Student: A histidine on a loop of archaeal pyruvate synthase catches my eye, because it meets both aromatic and acidic side chains of this minibinder.

The enzyme is the target, with this sequence: MIEIRLHARAGQGMVTGAELIALAANYEGKSSQAFPFFGSEKRGPPVEAYARIADKPIMIHEEISEPDYVIVGDASILDSVDVCAGLKEDGIVIINSDKKPGELGLKAKRVFTVDATEVALKHFKKLILNTVMLGAFCKVTGVVKLESVKRAIKEKLGEKFSEKIIEANINAIQEIYDTMEVEKVKV

The starting binder is: MKRFEELSPDDQEVVRRAIRAGRYFLESGPAEDPDEPPPVILYAPAEKDGELRTVYVSLTPVVSPEDLL

Predicted complex (target, then binder):
Amino acid sequence: MIEIRLHARAGQGMVTGAELIALAANYEGKSSQAFPFFGSEKRGPPVEAYARIADKPIMIHEEISEPDYVIVGDASILDSVDVCAGLKEDGIVIINSDKKPGELGLKAKRVFTVDATEVALKHFKKLILNTVMLGAFCKVTGVVKLESVKRAIKEKLGEKFSEKIIEANINAIQEIYDTMEVEKVKV
Amino acid sequence: MKRFEELSPDDQEVVRRAIRAGRYFLESGPAEDPDEPPPVILYAPAEKDGELRTVYVSLTPVVSPEDLL
């Protein structure tokens, strides 16, 4: 079973990144689960989301405490959030930052950075940053294929956003995937 | 399995409360048809009259939980 934690900014509603990973896994013949952070009923939208991927049906309904992968859409949260909390020893952090991994002071052994904000500005000004981070996730981990993520974006978001916006986001994830220099962890 | 609009008003409100609280799971299996997205099951644990129970809702992948609010 693969367990993923996503850190998302408040005000974006439900974190679509987890749902897109989950749908991409289903297109690859796998079972999936996506859910938000369990918070107080009096709190605003969740700031964290989670995904599980397995070859067999997922029978558990509990929080993820020891993720294999962490995706961070905005490095500004590092001042208040320990994004490495519970991360497995060989776990990976993928973070949207213009800094080098060593400049972030993270305790994780395996940290990858990508300037997804710069890529997004290049393709369009209005961006779904958590969606474009999935290009880096595909490249670094190979957990899901890039083409499955593109298909998931079209299916889930294609009726909510203009075709031009969807195409721009797909082109941005392709650019990240093509230009990011990393050794793949696993397929 | 019921779609959201097929639920009783009481069960719809249970689902909405779970969505507002971030206390739900979206679950799906392998796509059966390579040309169609798989159905999604929203699992909402709830308490009614001191008893624990779960409401299950069938969704399409285009429907996000916040769309039901």

How do they fit together?

Tutor: That is target His61. Nearby, the binder's first strand pairs with the target backbone at Ser32 and Ala34, while binder loops reach the neighbouring helices. All structures and outcomes here are computed, and none is confirmed by experiment.

Student: The starting design is the current lead. Does Pro30→Leu enhance its binding?

Tutor: No, it greatly reduces predicted binding. Binder Pro30, in the loop after the first strand, rests against target Gly29 and Lys30. With leucine, the binder has no reliable placement. Proline's ring restricts the backbone, so it may hold this loop in shape.

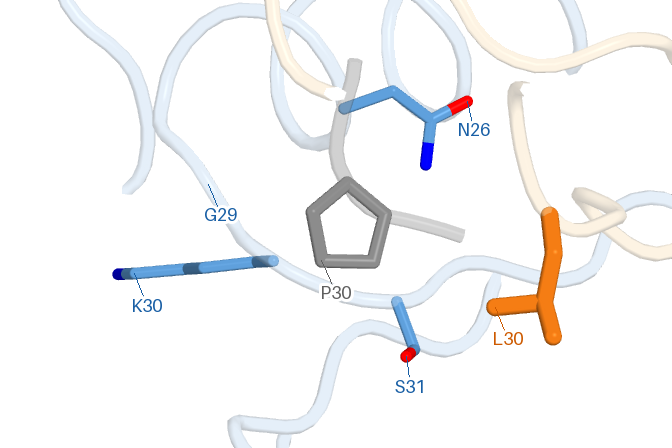
Pro30→Leu is overlaid on the earlier pose near target Asn26, Gly29, Lys30 and Ser31, with the old side chain gray, the new one orange and target residues blue. Throughout, dashed lines are the polar contacts of just the one model drawn; the text goes by what most predictions agree on, which may be fewer bonds.

Student: What's the binding outcome of Pro30→Phe?

Tutor: A large predicted reduction. Again the pose becomes too uncertain to read contacts from. An aromatic ring apparently cannot replace proline's compact shape beside target Gly29 and Lys30.

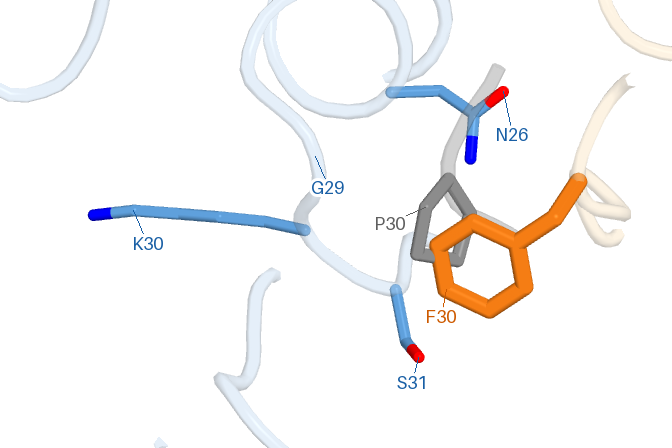
Pro30→Phe is shown near target Asn26, Gly29, Lys30 and Ser31.

Student: Relative to the current lead, would Leu26→His be expected to raise or lower binding?

Tutor: Lower it, most likely. This first-strand position still touches target Glu19 and Ala34 and keeps its backbone bond to the latter. Elsewhere some contacts form, but binder Pro61 loses target Leu23 and Lys156, and binder Pro37 loses target Glu155. The polar ring may shift how the loops settle.

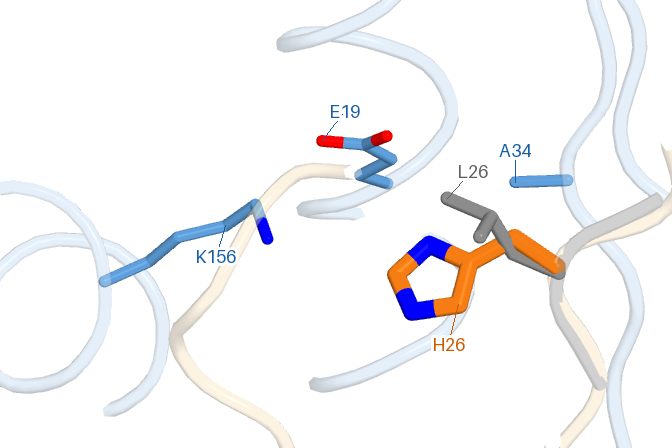
Leu26→His is shown with target Glu19, Ala34 and Lys156.

Student: Would the Tyr24→Phe variant outcompete the current lead?

Tutor: Plausibly not; they look evenly matched in the predictions. Either ring lies against target Pro36 from the first strand, so the hydroxyl seems dispensable. Tyrosine stays.

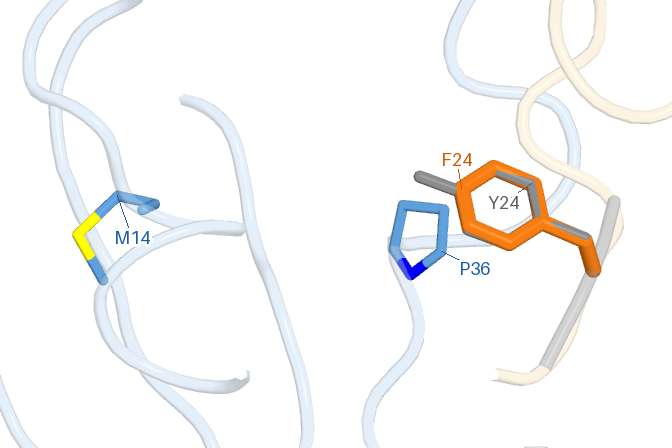
Tyr24→Phe is shown with target Met14 and Pro36.

Student: Does Ser28→Asn enhance binding?

Tutor: No, it reduces predicted binding. Binder Ser28, on the first strand, hydrogen bonds to target Asn26 through both side chain and backbone. Asparagine keeps a side-chain bond and the pairing with target Ser32, but loses the backbone bond to Asn26. The larger group may fit poorly here.

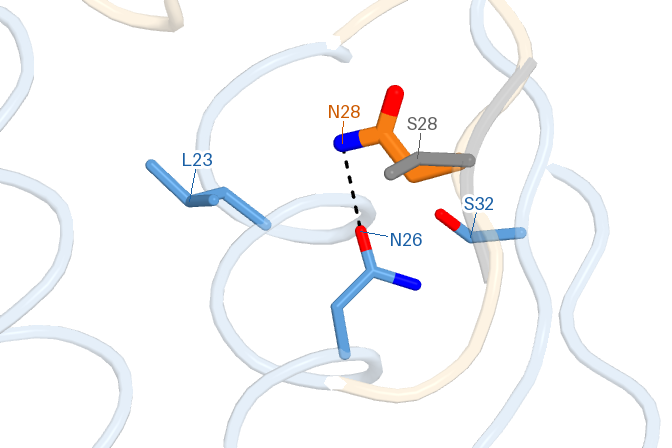
Ser28→Asn is shown with target Leu23, Asn26 and Ser32.

Student: What's the outcome of Pro34→Asp?

Tutor: No meaningful shift is predicted. This binder loop residue bonds to target Arg151 through its backbone, as aspartate also does. The added negative charge forms no salt bridge with that arginine, and proline stays.

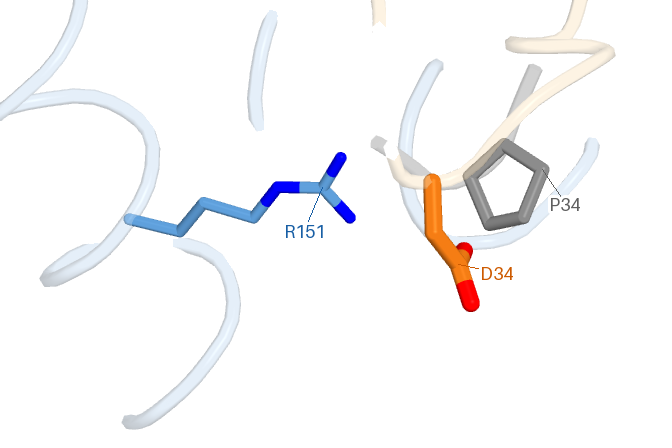
Pro34→Asp is shown with target Arg151.

Student: Would Pro61→Gly be expected to raise or lower binding?

Tutor: Neither; it would likely leave binding unchanged. Glycine gives up this loop's packing against target Leu23 but retains the backbone bond to target Lys156. Other contacts come and go, and new bonds from binder Val63 to target Lys156 and binder Ser64 to target Glu19 may compensate. The current lead stands.

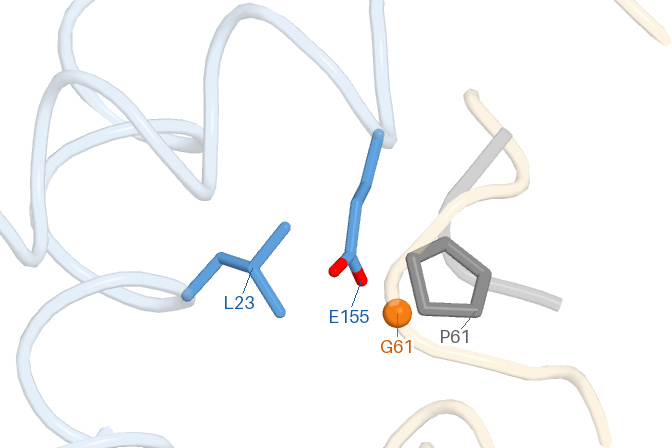
Pro61→Gly is shown with target Leu23 and Glu155.

Student: Would the Glu27→Thr variant outcompete the current lead?

Tutor: Yes, it is predicted to, and it becomes the current lead. Glutamate hydrogen bonds to target Gln33 and His61, whereas threonine keeps only the Gln33 bond, so the contacts don't explain the gain. Threonine's branched side chain favors strands and may steady the binder's pairing edge.

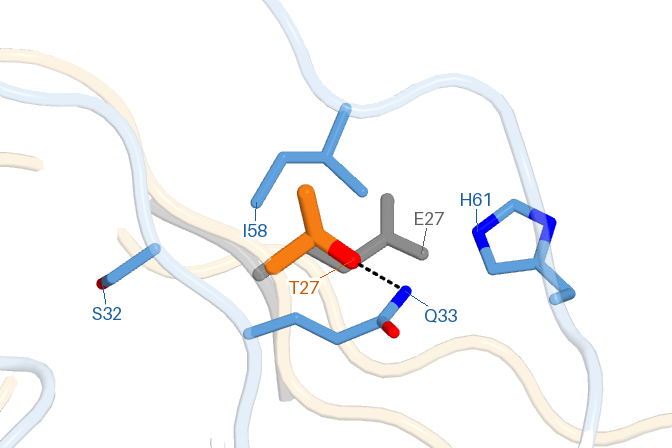
Glu27→Thr is shown with target Ser32, Gln33, Ile58 and His61.

Student: Does adding Gly29→Gln enhance binding?

Tutor: Yes, it enhances predicted binding, and it is carried forward. This binder loop position trades a backbone bond to target Asn26 for a side-chain bond to target Ser31. Binder Ala31 lets go of target Asn26 and Tyr27, while binder Ser28 gains a bond to target Ser32 and binder Pro38 reaches target Tyr27. The benefit could come from this rearrangement or from a less flexible backbone.

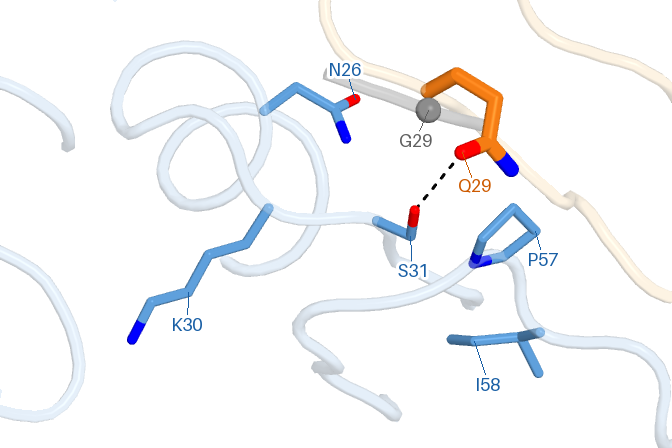
Binder Gly29→Gln is shown with target Asn26, Lys30, Ser31, Pro57 and Ile58.

Student: What's the binding outcome of Tyr43→Phe?

Tutor: No meaningful shift in the prediction, so tyrosine stays. Both rings reach from the binder's second strand to target His61, suggesting that the contact needs no hydroxyl.

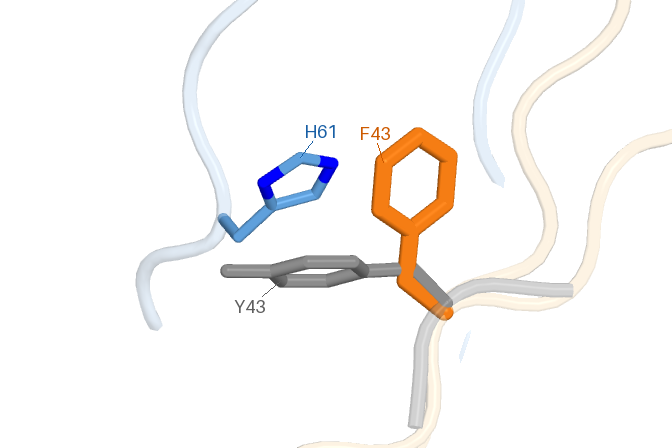
Tyr43→Phe is shown with target His61.

Student: With Thr27 and Gln29 now in the binder, would Pro30→Leu raise or lower binding?

Tutor: Lower it sharply, according to the prediction. Leucine leaves target Gly29 and spreads across target Lys30, Ser31, Asp55, Lys56 and Pro57. Meanwhile binder Ser28 loses its side-chain bond to target Ser32, and binder Pro38 leaves target Leu23 and Asn26. The extra local contact seems to cost the loop its wider fit.

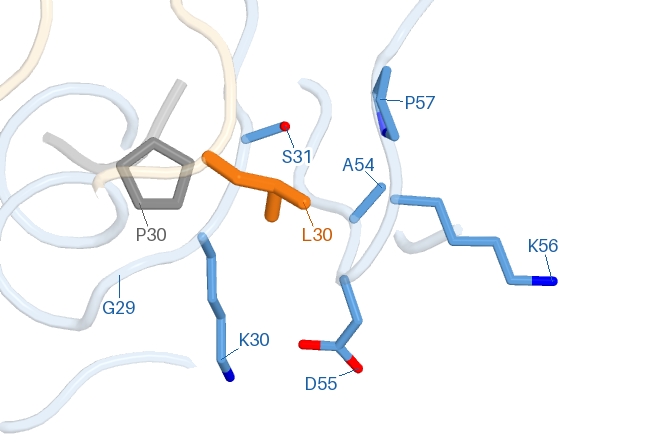
Pro30→Leu is shown with the earlier binder overlaid on the new pose, near target Gly29 to Ser31 and Ala54 to Pro57.

Student: Would the Ser28→Thr variant outcompete the current lead?

Tutor: No, it would be expected to lose. The bonds to target Asn26 and Ser32 all persist, so the contacts give no explanation. Since asparagine also fares worse, this position may have little room beyond serine.

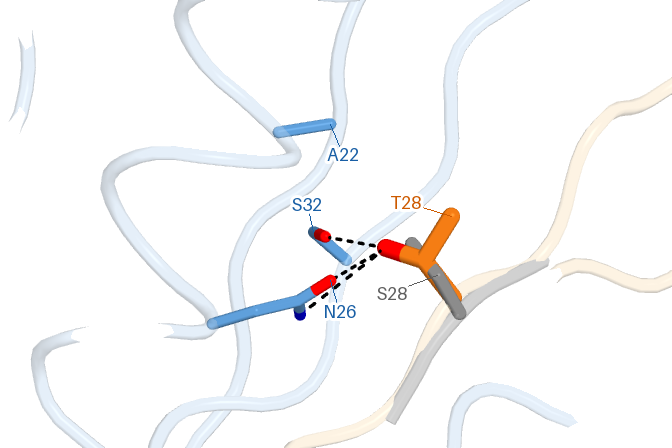
Ser28→Thr is shown with target Ala22, Asn26 and Ser32.

Student: Does Pro45→Val enhance binding?

Tutor: Yes, it enhances modelled binding, and this variant becomes the current lead. Neither residue makes lasting contact with the target. The position lies in the binder's second strand, where valine offers the backbone NH that proline lacks, so it may support the fold.

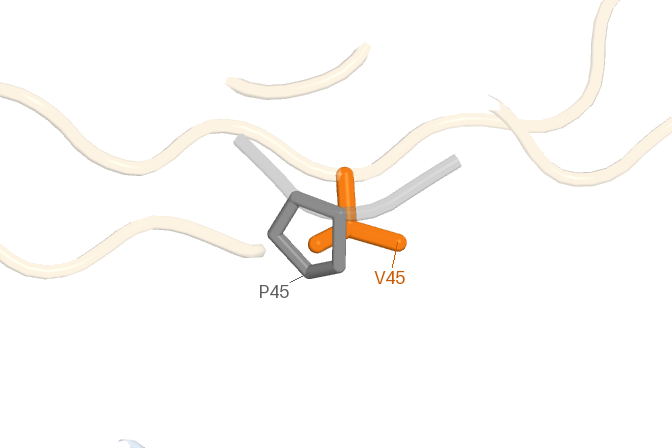
Pro45→Val is shown with no target residue close enough to draw.

Student: What's the outcome of Arg23→Ser?

Tutor: No meaningful computed shift. Arginine, just before the binder's first strand, leans on target Phe38, and serine loses that contact. It apparently contributes little, though arginine stays.

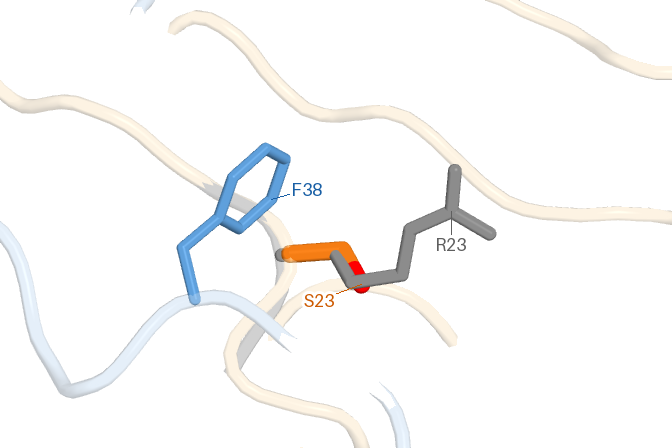
Arg23→Ser is shown with target Phe38.

Student: Would Gln29→Lys be expected to raise or lower binding?

Tutor: Neither; predicted binding holds level, and glutamine stays. In the current lead it bonds to target Ser31 and touches target Pro57, whereas lysine only grazes target Asn26 and Ser31. The earlier gain may therefore owe more to replacing glycine than to glutamine's particular contacts.

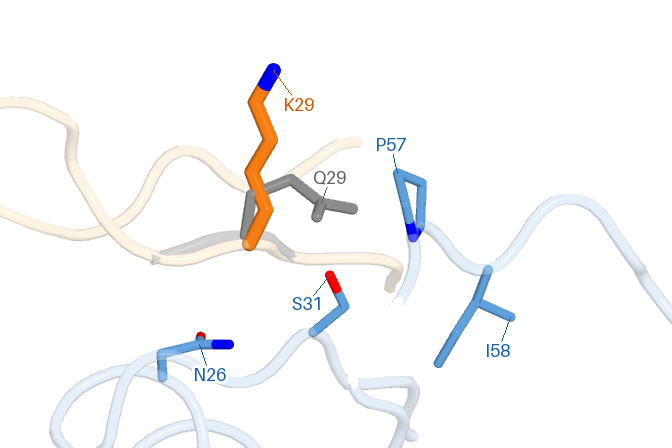
Gln29→Lys is shown with target Asn26, Ser31, Pro57 and Ile58.

Student: Would the Val62→Ile variant outcompete the current lead?

Tutor: Plausibly not; they are modelled as evenly matched. Either loop residue merely brushes target Glu155, Lys156, Glu159 and Lys160, a charged surface that probably offers little to a larger hydrophobic group.

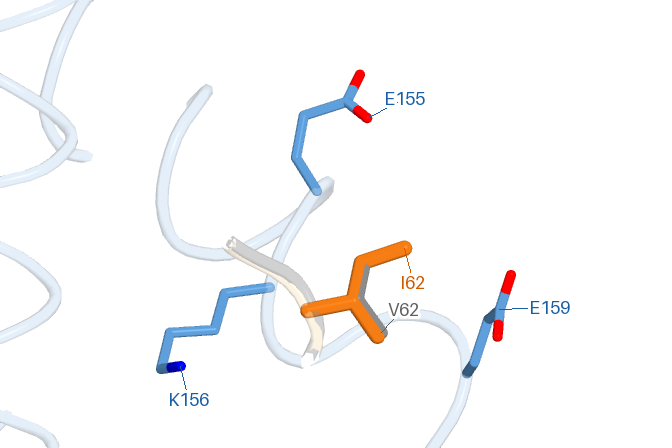
Val62→Ile is shown with target Glu155, Lys156 and Glu159.

Student: Which design comes out best overall?

Tutor: The one carrying the replacements Glu27→Thr, Gly29→Gln and Pro45→Val. It has a confidently modelled interface and is predicted to bind far better than the start.

Its sequence is: MKRFEELSPDDQEVVRRAIRAGRYFLTSQPAEDPDEPPPVILYAVAEKDGELRTVYVSLTPVVSPEDLL

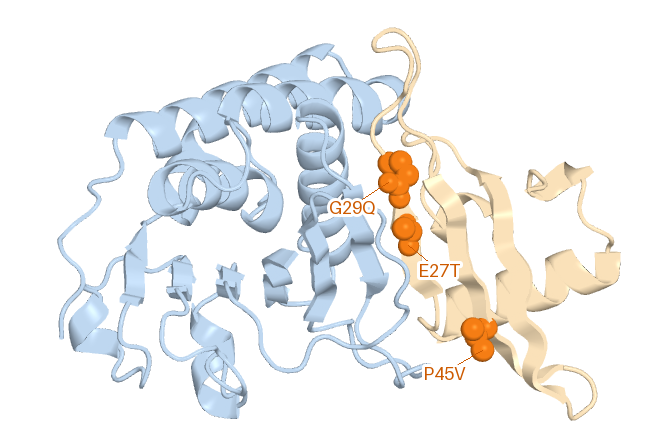
The final complex has the target in pale blue and the binder in pale orange, with side chains that differ from the start as orange spheres.

Student: What does this target want from a binder?

Tutor: The predictions favor a strand paired with target Ser32 and Ala34. Along it, they favor an aromatic ring at binder position 24 against target Pro36, leucine over histidine at 26, threonine at 27 beside target Gln33, and a small serine at 28 bonding to target Asn26 and Ser32. Beyond it, they prefer glutamine or lysine at binder position 29, proline at 30 and a strand-friendly valine at 45.

Binder Phe25 and an aromatic ring at 43 meet target His61. Binder Pro38 covers target Leu23, Asn26 and Tyr27, while binder Ser64 and Asp67 engage target Lys160, although of these positions only 43 is varied. Binder positions 23, 34, 61 and 62 tolerate the replacements tried. The predictions argue against histidine at 26, larger side chains at 28 and, most strongly, a bulky hydrophobic residue in place of binder Pro30.